# Reading an acidic, tryptophan-bearing strand surface: a nanobody case

The most distinctive feature of this site is a tryptophan. It lies on a β-strand among small and charged residues, and it offers a binder a broad aromatic face with acids not far away. The target is a DUF2187 domain-containing protein, and the binder is a nanobody, a single-domain antibody that makes contact mainly through three loops, CDR1 to CDR3. All structures and outcomes here are computed, not measured: each effect is read by comparing how a structure prediction model scores the interface before and after a change. Whether any of these designs really binds is unknown.

Target sequence: MKGWEINYNNNKVTVENRWFGERLYVNGELQDELIGVASRARLWGKLSTGEEIKVTLGGIFKIHCRIFIDQKLVSSD

Starting binder sequence: QVQLAETGGGLVQPGGARTLSCAASESISGFRFLGWYRQAPGKPRELVAEIQRSGAKNYGDSLKGRFTISRDNAANTVNLQMNNLAPEDTALYYCNAWGRRGNERLDYWGQGTQVTVSS

This is the structural model for those sequences.
Amino acid sequence: MKGWEINYNNNKVTVENRWFGERLYVNGELQDELIGVASRARLWGKLSTGEEIKVTLGGIFKIHCRIFIDQKLVSSD
Amino acid sequence: QVQLAETGGGLVQPGGARTLSCAASESISGFRFLGWYRQAPGKPRELVAEIQRSGAKNYGDSLKGRFTISRDNAANTVNLQMNNLAPEDTALYYCNAWGRRGNERLDYWGQGTQVTVSS
């Protein structure tokens, strides 16, 4: 299991890449989940103030996580 | 395609109350977020209230205590109770249903209902 976490505008945004799926949390509340094995995933959620979160997970050699808030990249691993 | 229709807007006196209702053309039980947004002239659209599938509710920062969101899955509606209205609440109020189907994000909006609080 691999995880990423950021704080943005007093929101805790957490992304999990599990063996059997991917999850996006905001302030501990599950926002989106994909079940199964995939080489690429997109997850969507919202901040407590209503801004849209998009997360992309993927990569050739290791899983990279990009987090976009209102279409602006705010975190890249 | 899901269609959302807002009703309940109109002219309201300061300090007054109003309930907005959003009727959906399909079941709302499957959406991850159902909510209300508003937009006043010359301002960006902002979150008023949302309710998640879990029942968790979230409100815009300046709206706590005055506004209450609820859903009625049997009636297929999302409602916004607004109390103690002030002129700054004057805006076009939009219903929103947001979710996922497979690998597709679903994001549906109504056409809006105008709420005008007279001075």

Residues are numbered sequentially along each chain, so the binder numbers do not follow an antibody scheme.

## The surface and the starting interface

The tryptophan is target W44. Its neighbours on the strands include R42, G45, K46, G50 and E52, with S48 and T49 in a loop. Another stretch, E29 to L34, brings the acids D32 and E33.

In the starting model, CDR3 does much of the work. Binder W98 lies against target W44, G45 and K46. Binder R100 pairs with target D32 and also hydrogen-bonds to the backbone of R42, while binder R105 pairs with target E52. From CDR1, binder R32 reaches D32 and the backbone of Q31, and F33 rests on Q31 and K46. Binder N58, in CDR2, hydrogen-bonds to the backbone of S48.

## The W44–E52 edge

Introduce E50D + R105K and what you get is a predicted improvement in binding. Binder position 50, in CDR2, has only a marginal contact with target K46 before and after. In CDR3, K105 keeps the salt bridge to target E52 and the contact with W44, though it no longer lies against E52 as R105 did. Both mutations preserve charge, which probably explains why the interface survives; the contacts do not show why it improves, or which mutation matters. Both carry forward into the best design so far.

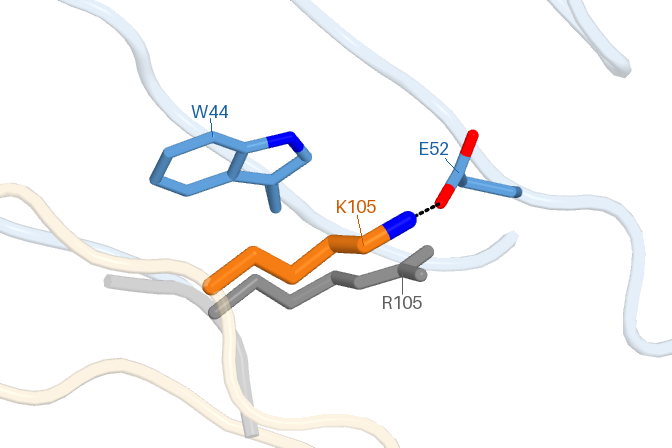
Close-up of R105K, with the old side chain in gray, the new one in orange and target residues W44 and E52 in blue. In every panel, a dashed line is a polar contact in that particular model; the text counts only contacts that most of the models share.

The next candidate changes two CDR3 positions. N96W + K105Y likely makes the binder a much looser binder than the best design so far, according to the model. Before the change, binder N96 hydrogen-bonds to target K46 and K105 pairs with E52. Afterwards the model cannot place the binder reliably, so no new contacts can be read. One plausible reason is that tyrosine has no positive charge to offer E52, but the bulky W96 arrives at the same time and may matter as much. Neither mutation is kept.

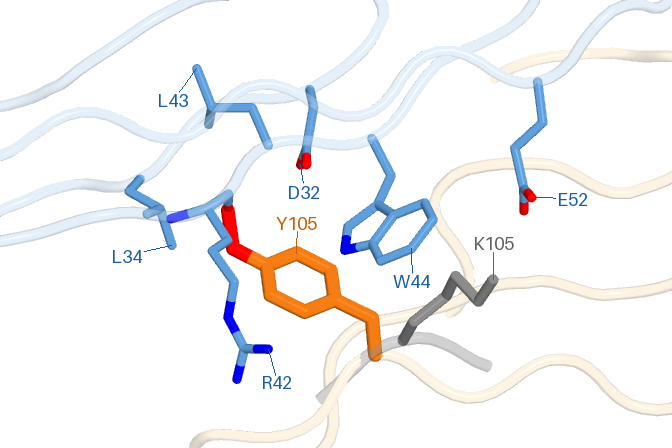
Close-up of K105Y, with target residues D32, L34, R42, L43, W44 and E52.

## The S48 loop and the centre of the strands

Following N58S + W98F, predicted binding to the target is greatly enhanced. In CDR2, S58 gives up the hydrogen bond to the backbone of target S48 and keeps only a slight contact there. In CDR3, F98 still covers W44, G45 and K46, and now also touches E52. Elsewhere, binder Y37 gains a hydrogen bond to the backbone of G50, R32 lies against Q31, and F33 reaches G45. The smaller aromatic ring may simply fit this surface better, although the pair is not separated. Both mutations join the best design so far.

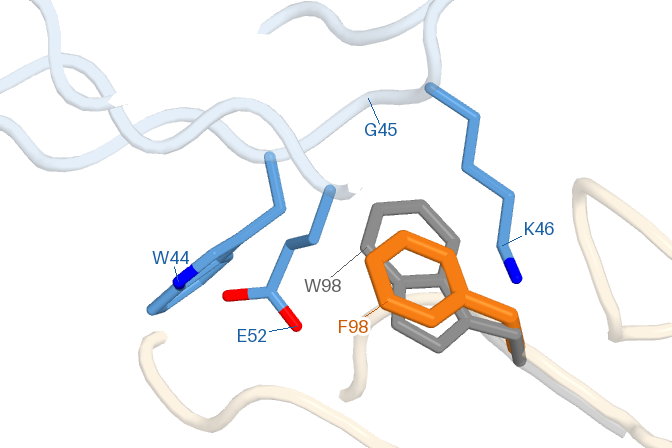
Close-up of W98F, with target residues W44, G45, K46 and E52.

F33W + E104L within the binding region of the binder strongly disfavors binding to the target, by the model's prediction. In CDR1, W33 covers the same target residues as F33 did: Q31, G45 and K46. In CDR3, E104 had slight contacts with R42 and W44, and L104 has no steady contact at all. Binder F98 also loses G45, and the backbone of N103 loses its hydrogen bond to R42. Removing a negative charge near R42 may contribute, but the wider indole at position 33 cannot be ruled out. The best design so far keeps F33 and E104.

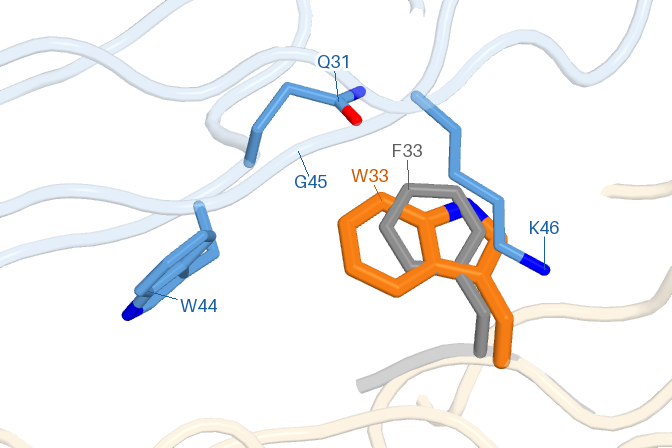
Close-up of F33W, with target residues Q31, W44, G45 and K46.

## The D32 side and the CDR3 arginine

In the S54G + R100L variant, the binder's hold on the target is predicted to be far weaker. Binder S54, in CDR2, loses a hydrogen bond to target E29, since glycine has no side chain to make it. The CDR3 change removes more: R100 had its salt bridge with D32, its hydrogen bond to the backbone of R42, and contact with L34 and W44, whereas L100 holds nothing steadily. New hydrogen bonds from binder G102 and N103 do not rescue the prediction. An uncharged leucine cannot pair with D32, which is a likely part of the cause. The design reverts to S54 and R100.

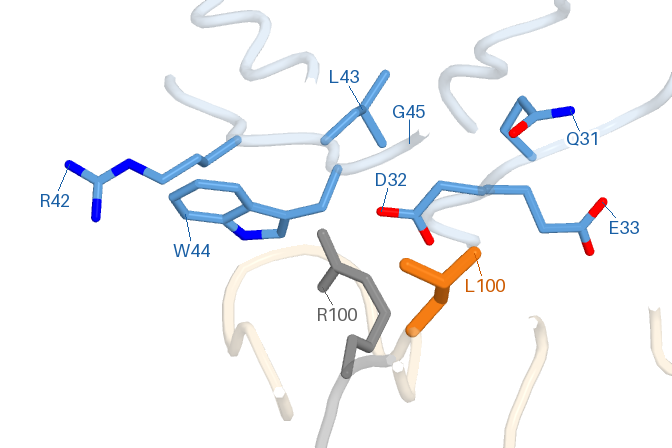
Close-up of R100L, with target residues Q31, D32, E33, R42, L43, W44 and G45.

If N96G + K105S is made, the binder is expected to bind the target much worse. Here too the model gives no dependable placement, so only the lost starting points can be discussed. N96 had a hydrogen bond to target K46, and K105 had both contact with W44 and a salt bridge with E52. Glycine and serine are too small and uncharged to replace these interactions in kind, which fits the decline without dividing the blame. N96 and K105 stay.

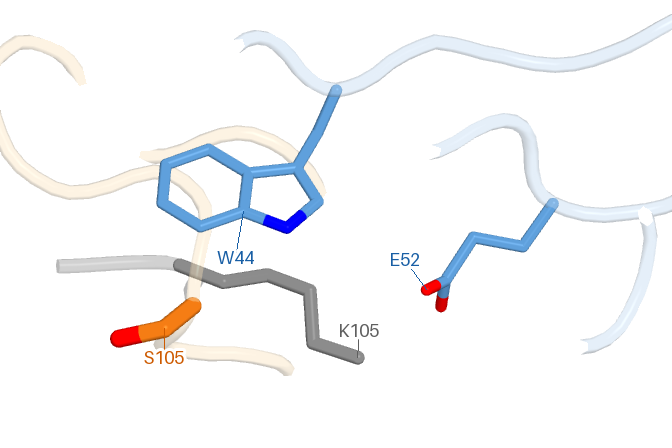
Close-up of K105S, with the variant laid onto the earlier design's pose and target residues W44 and E52 drawn.

Introduce S58H + R100F and what you get is a large predicted decline in binding. The binder's placement is again unreliable. Binder S58 only grazed target S48, while R100 was tied to D32 and R42. Phenylalanine is aromatic and could in principle suit W44, but it carries no charge for D32, and that loss may weigh more. The added bulk of H58 is a second possible cause. Neither mutation is adopted.

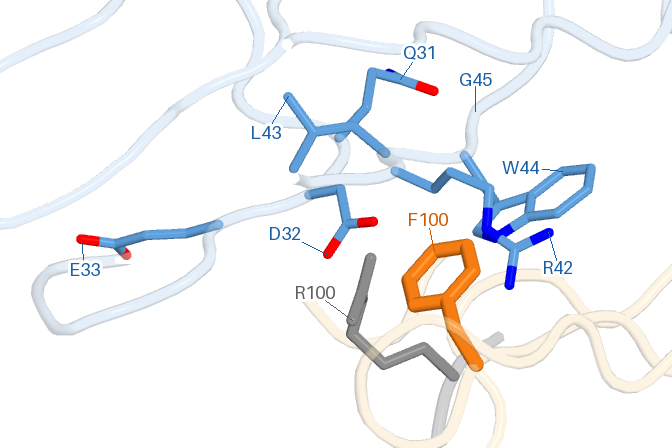
Close-up of R100F, with target residues Q31, D32, E33, R42, L43, W44 and G45.

## CDR1 beside Q31, G45 and K46

F33D + D107S likely makes the binder a much looser binder than the best design so far, in the model's estimate. D33 retains only a slight contact with K46, losing Q31 and G45. In CDR3, S107 replaces an acid that sat close to target E52, and it even gains a hydrogen bond to E52. Yet binder Y37 loses its hydrogen bond to the backbone of G50. The new negative charge at position 33 may sit poorly on a side of the target that already holds D32 and E33, though K46 should soften that effect. F33 and D107 are retained.

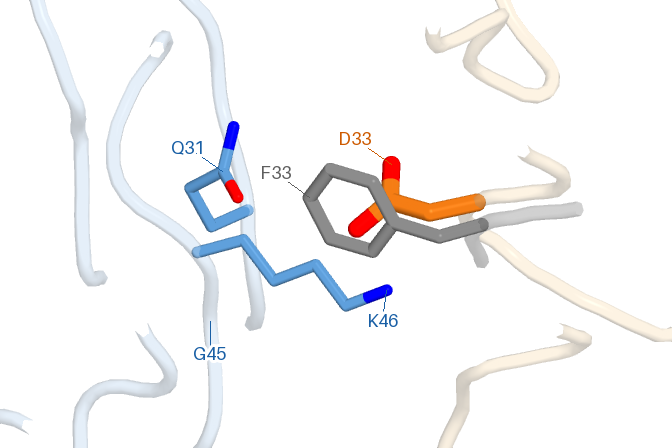
Close-up of F33D, with target residues Q31, G45 and K46.

Following F33I + R100L, predicted binding to the target is severely reduced. No trustworthy pose emerges. I33 swaps a flat aromatic ring for a branched aliphatic side chain, and L100 again removes the charge that faced target D32. The second change is the easier one to connect with the result, but this candidate does not isolate it. The best design so far is unchanged.

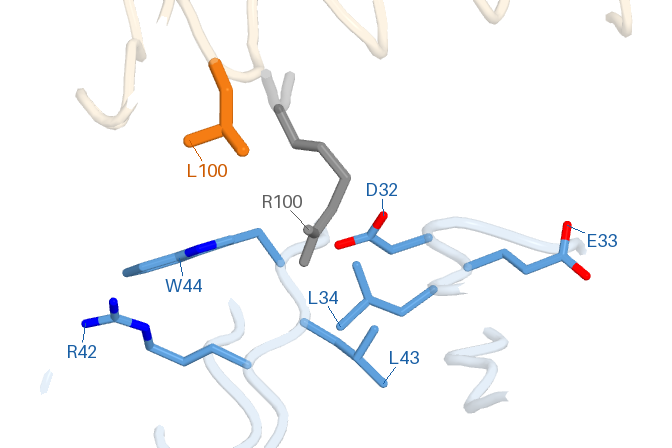
Close-up of R100L, with target residues D32, E33, L34, R42, L43 and W44.

F33W + N103P within the binding region of the binder strongly disfavors binding to the target, as modelled. Before the change, F33 covers Q31, G45 and K46, and the backbone of binder N103 hydrogen-bonds to target R42. Afterwards the complex cannot be placed with confidence. Proline restricts the backbone, so it may disturb CDR3 at the point where the backbone itself makes contact; W33 remains a possible contributor. Both mutations are dropped.

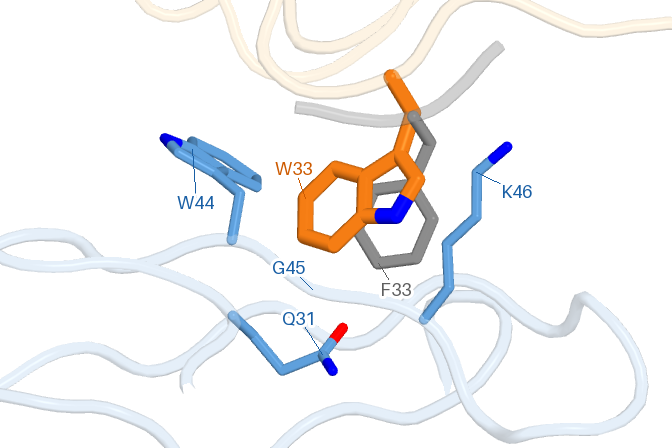
Close-up of F33W, with target residues Q31, W44, G45 and K46.

## The two basic arms of CDR3 and the CDR2 rim

In the R100Y + K105Y variant, the binder's hold on the target is predicted to be far weaker. R100 was paired with target D32 and K105 with E52, and both partners disappear together. The model offers no reliable new pose. Tyrosine can stack and hydrogen-bond, but it does not supply the positive charge that faced each acid, a reasonable explanation for the drop. R100 and K105 remain in place.

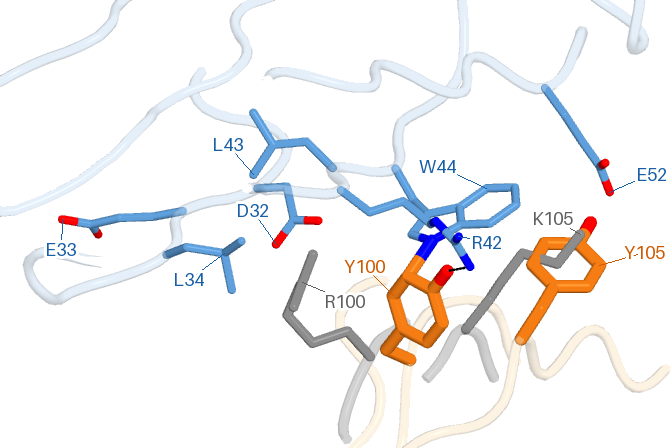
Close-up of R100Y and K105Y, with target residues D32, E33, L34, R42, L43, W44 and E52.

If S58E + K105T is made, the binder is expected to bind the target much worse. Its position on the target becomes uncertain. E58 brings a charge to the spot where the small S58 brushed target S48, and T105 removes the charge opposite E52. Together they make the binder more negative against a surface with several acids, which may be unfavorable. The best design so far keeps S58 and K105.

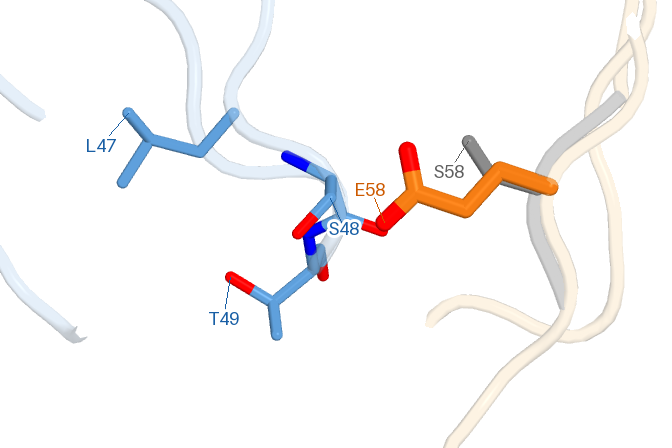
Close-up of S58E, with the variant laid onto the earlier design's pose and target residues L47, S48 and T49 drawn.

Introduce D50S + D107Q and what you get is a large predicted decline in binding. S50 loses the slight contact D50 had with target K46, and binder S54 loses its hydrogen bond to E29. Q107 removes the like charge near E52 and lightly touches both K46 and E52, yet this brings no predicted benefit overall. Losing a negative charge near K46 may be part of the reason. D50 and D107 stay.

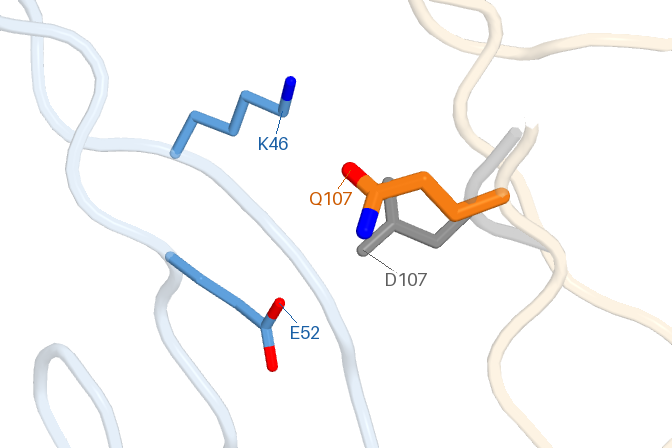
Close-up of D107Q, with target residues K46 and E52.

## The outer loops and the aromatic centre

G30R + F33N likely makes the binder a tighter binder than the best design so far, by prediction. R30 has no steady contact with the target, just like G30. N33 gives up most of the aromatic contact, keeping only light touches on Q31 and K46. Meanwhile binder Q52, in CDR2, gains a hydrogen bond to target Q31. A small polar side chain may be well suited to this polar edge, but the contacts do not fully explain the gain, nor assign it to either mutation. Both carry forward.

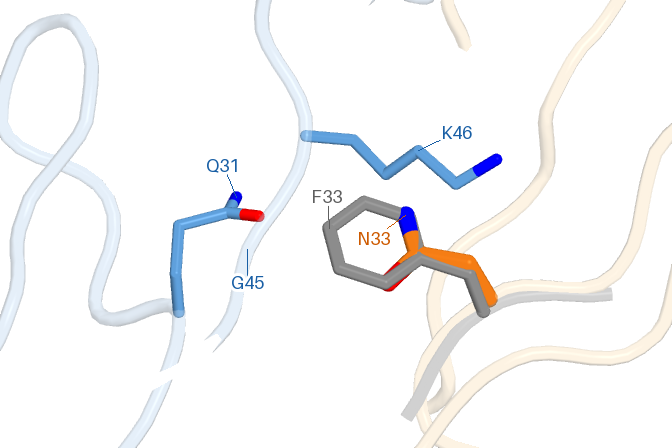
Close-up of F33N, with target residues Q31, G45 and K46.

Following R53K + R101E, predicted binding to the target is essentially unaltered. Neither position, one in CDR2 and the other in CDR3, has steady contact with the target before or after. That distance probably explains why even a charge reversal at 101 passes with little effect. The best design so far keeps R53 and R101.

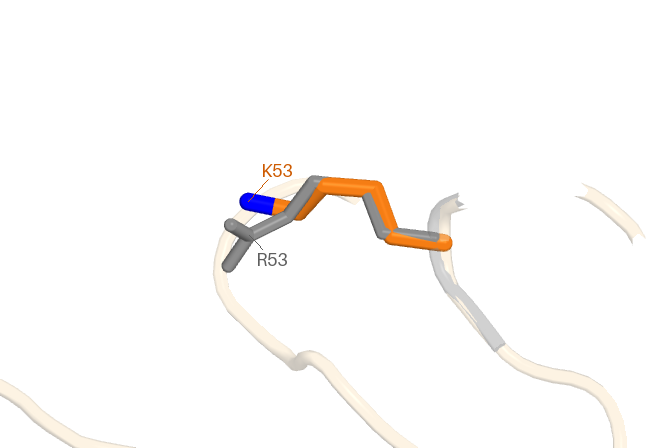
Close-up of R53K, where no target residue is close enough to be drawn.

R32K + F98Q within the binding region of the binder strongly disfavors binding to the target, according to the model. K32 still lies against D32 and gains a hydrogen bond to the backbone of W44, but the salt bridge R32 had with D32 is gone. Q98 keeps only faint contacts with K46 and E52, losing W44 and G45. Binder D50 gains a salt bridge with K46, while N96 loses its hydrogen bond to that residue. Glutamine lacks the aromatic ring that covered W44, a likely part of the loss, though R32K may add to it. Neither mutation is kept.

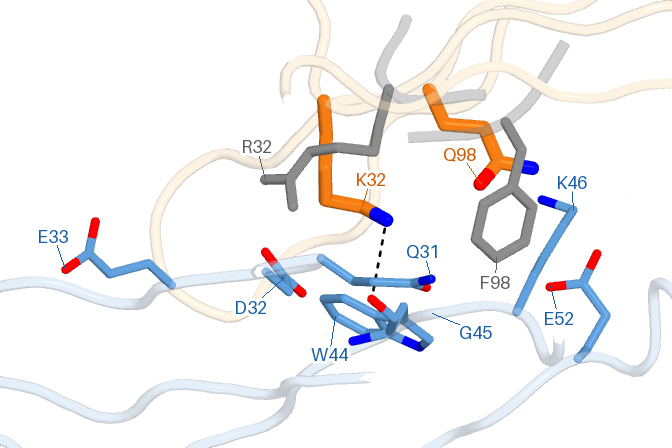
Close-up of R32K and F98Q, with target residues Q31, D32, E33, W44, G45, K46 and E52.

The overall best design therefore carries G30R + F33N + E50D + N58S + W98F + R105K, and its predicted binding is far better than that of the start.

Final binder sequence: QVQLAETGGGLVQPGGARTLSCAASESISRFRNLGWYRQAPGKPRELVADIQRSGAKSYGDSLKGRFTISRDNAANTVNLQMNNLAPEDTALYYCNAFGRRGNEKLDYWGQGTQVTVSS

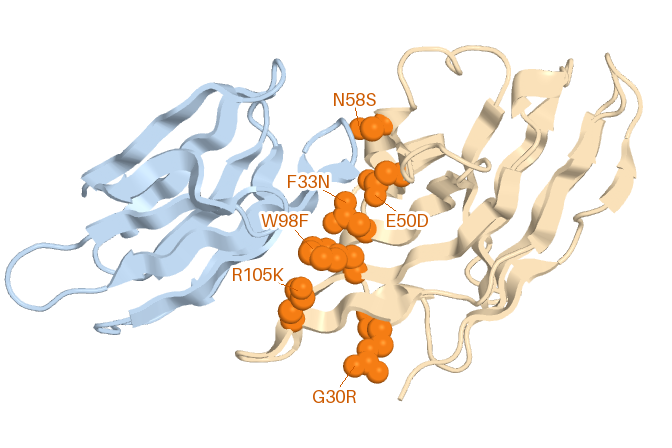
The whole final complex, with the target in pale blue, the binder in pale orange and the side chains that differ from the start as orange spheres.

## What this target wants from a binder

The predictions favor an aromatic side chain at binder position 98, over target W44, G45 and K46. Phenylalanine belongs to a much better predicted pair than tryptophan does, and polar glutamine appears in a much worse one.

They also favor positive charge at two CDR3 positions. Arginine at 100 faces D32, and every candidate with leucine, phenylalanine or tyrosine there fares far worse. Lysine at 105 faces E52, and tyrosine, serine and threonine all accompany large declines. Each of these candidates changes a second residue too, so the pattern is suggestive rather than isolated. Arginine at 32 and asparagine at 96 are also best left alone, on similarly shared evidence.

Around this core, small or polar side chains look preferable: serine at 58 and asparagine at 33. Position 33 warns against equating contact with strength, since tryptophan preserves the contacts in one poor candidate while asparagine gives most of them up in a better one. Aspartate at 50 is worth keeping near K46. At 107, removing the acid beside E52 looks attractive on paper, but neither candidate that does so is predicted to gain.

What to avoid, then, is losing the basic residues that face D32 and E52, or the aromatic cover over W44. Positions with no target contact, such as 53 and 101, appear freer to vary.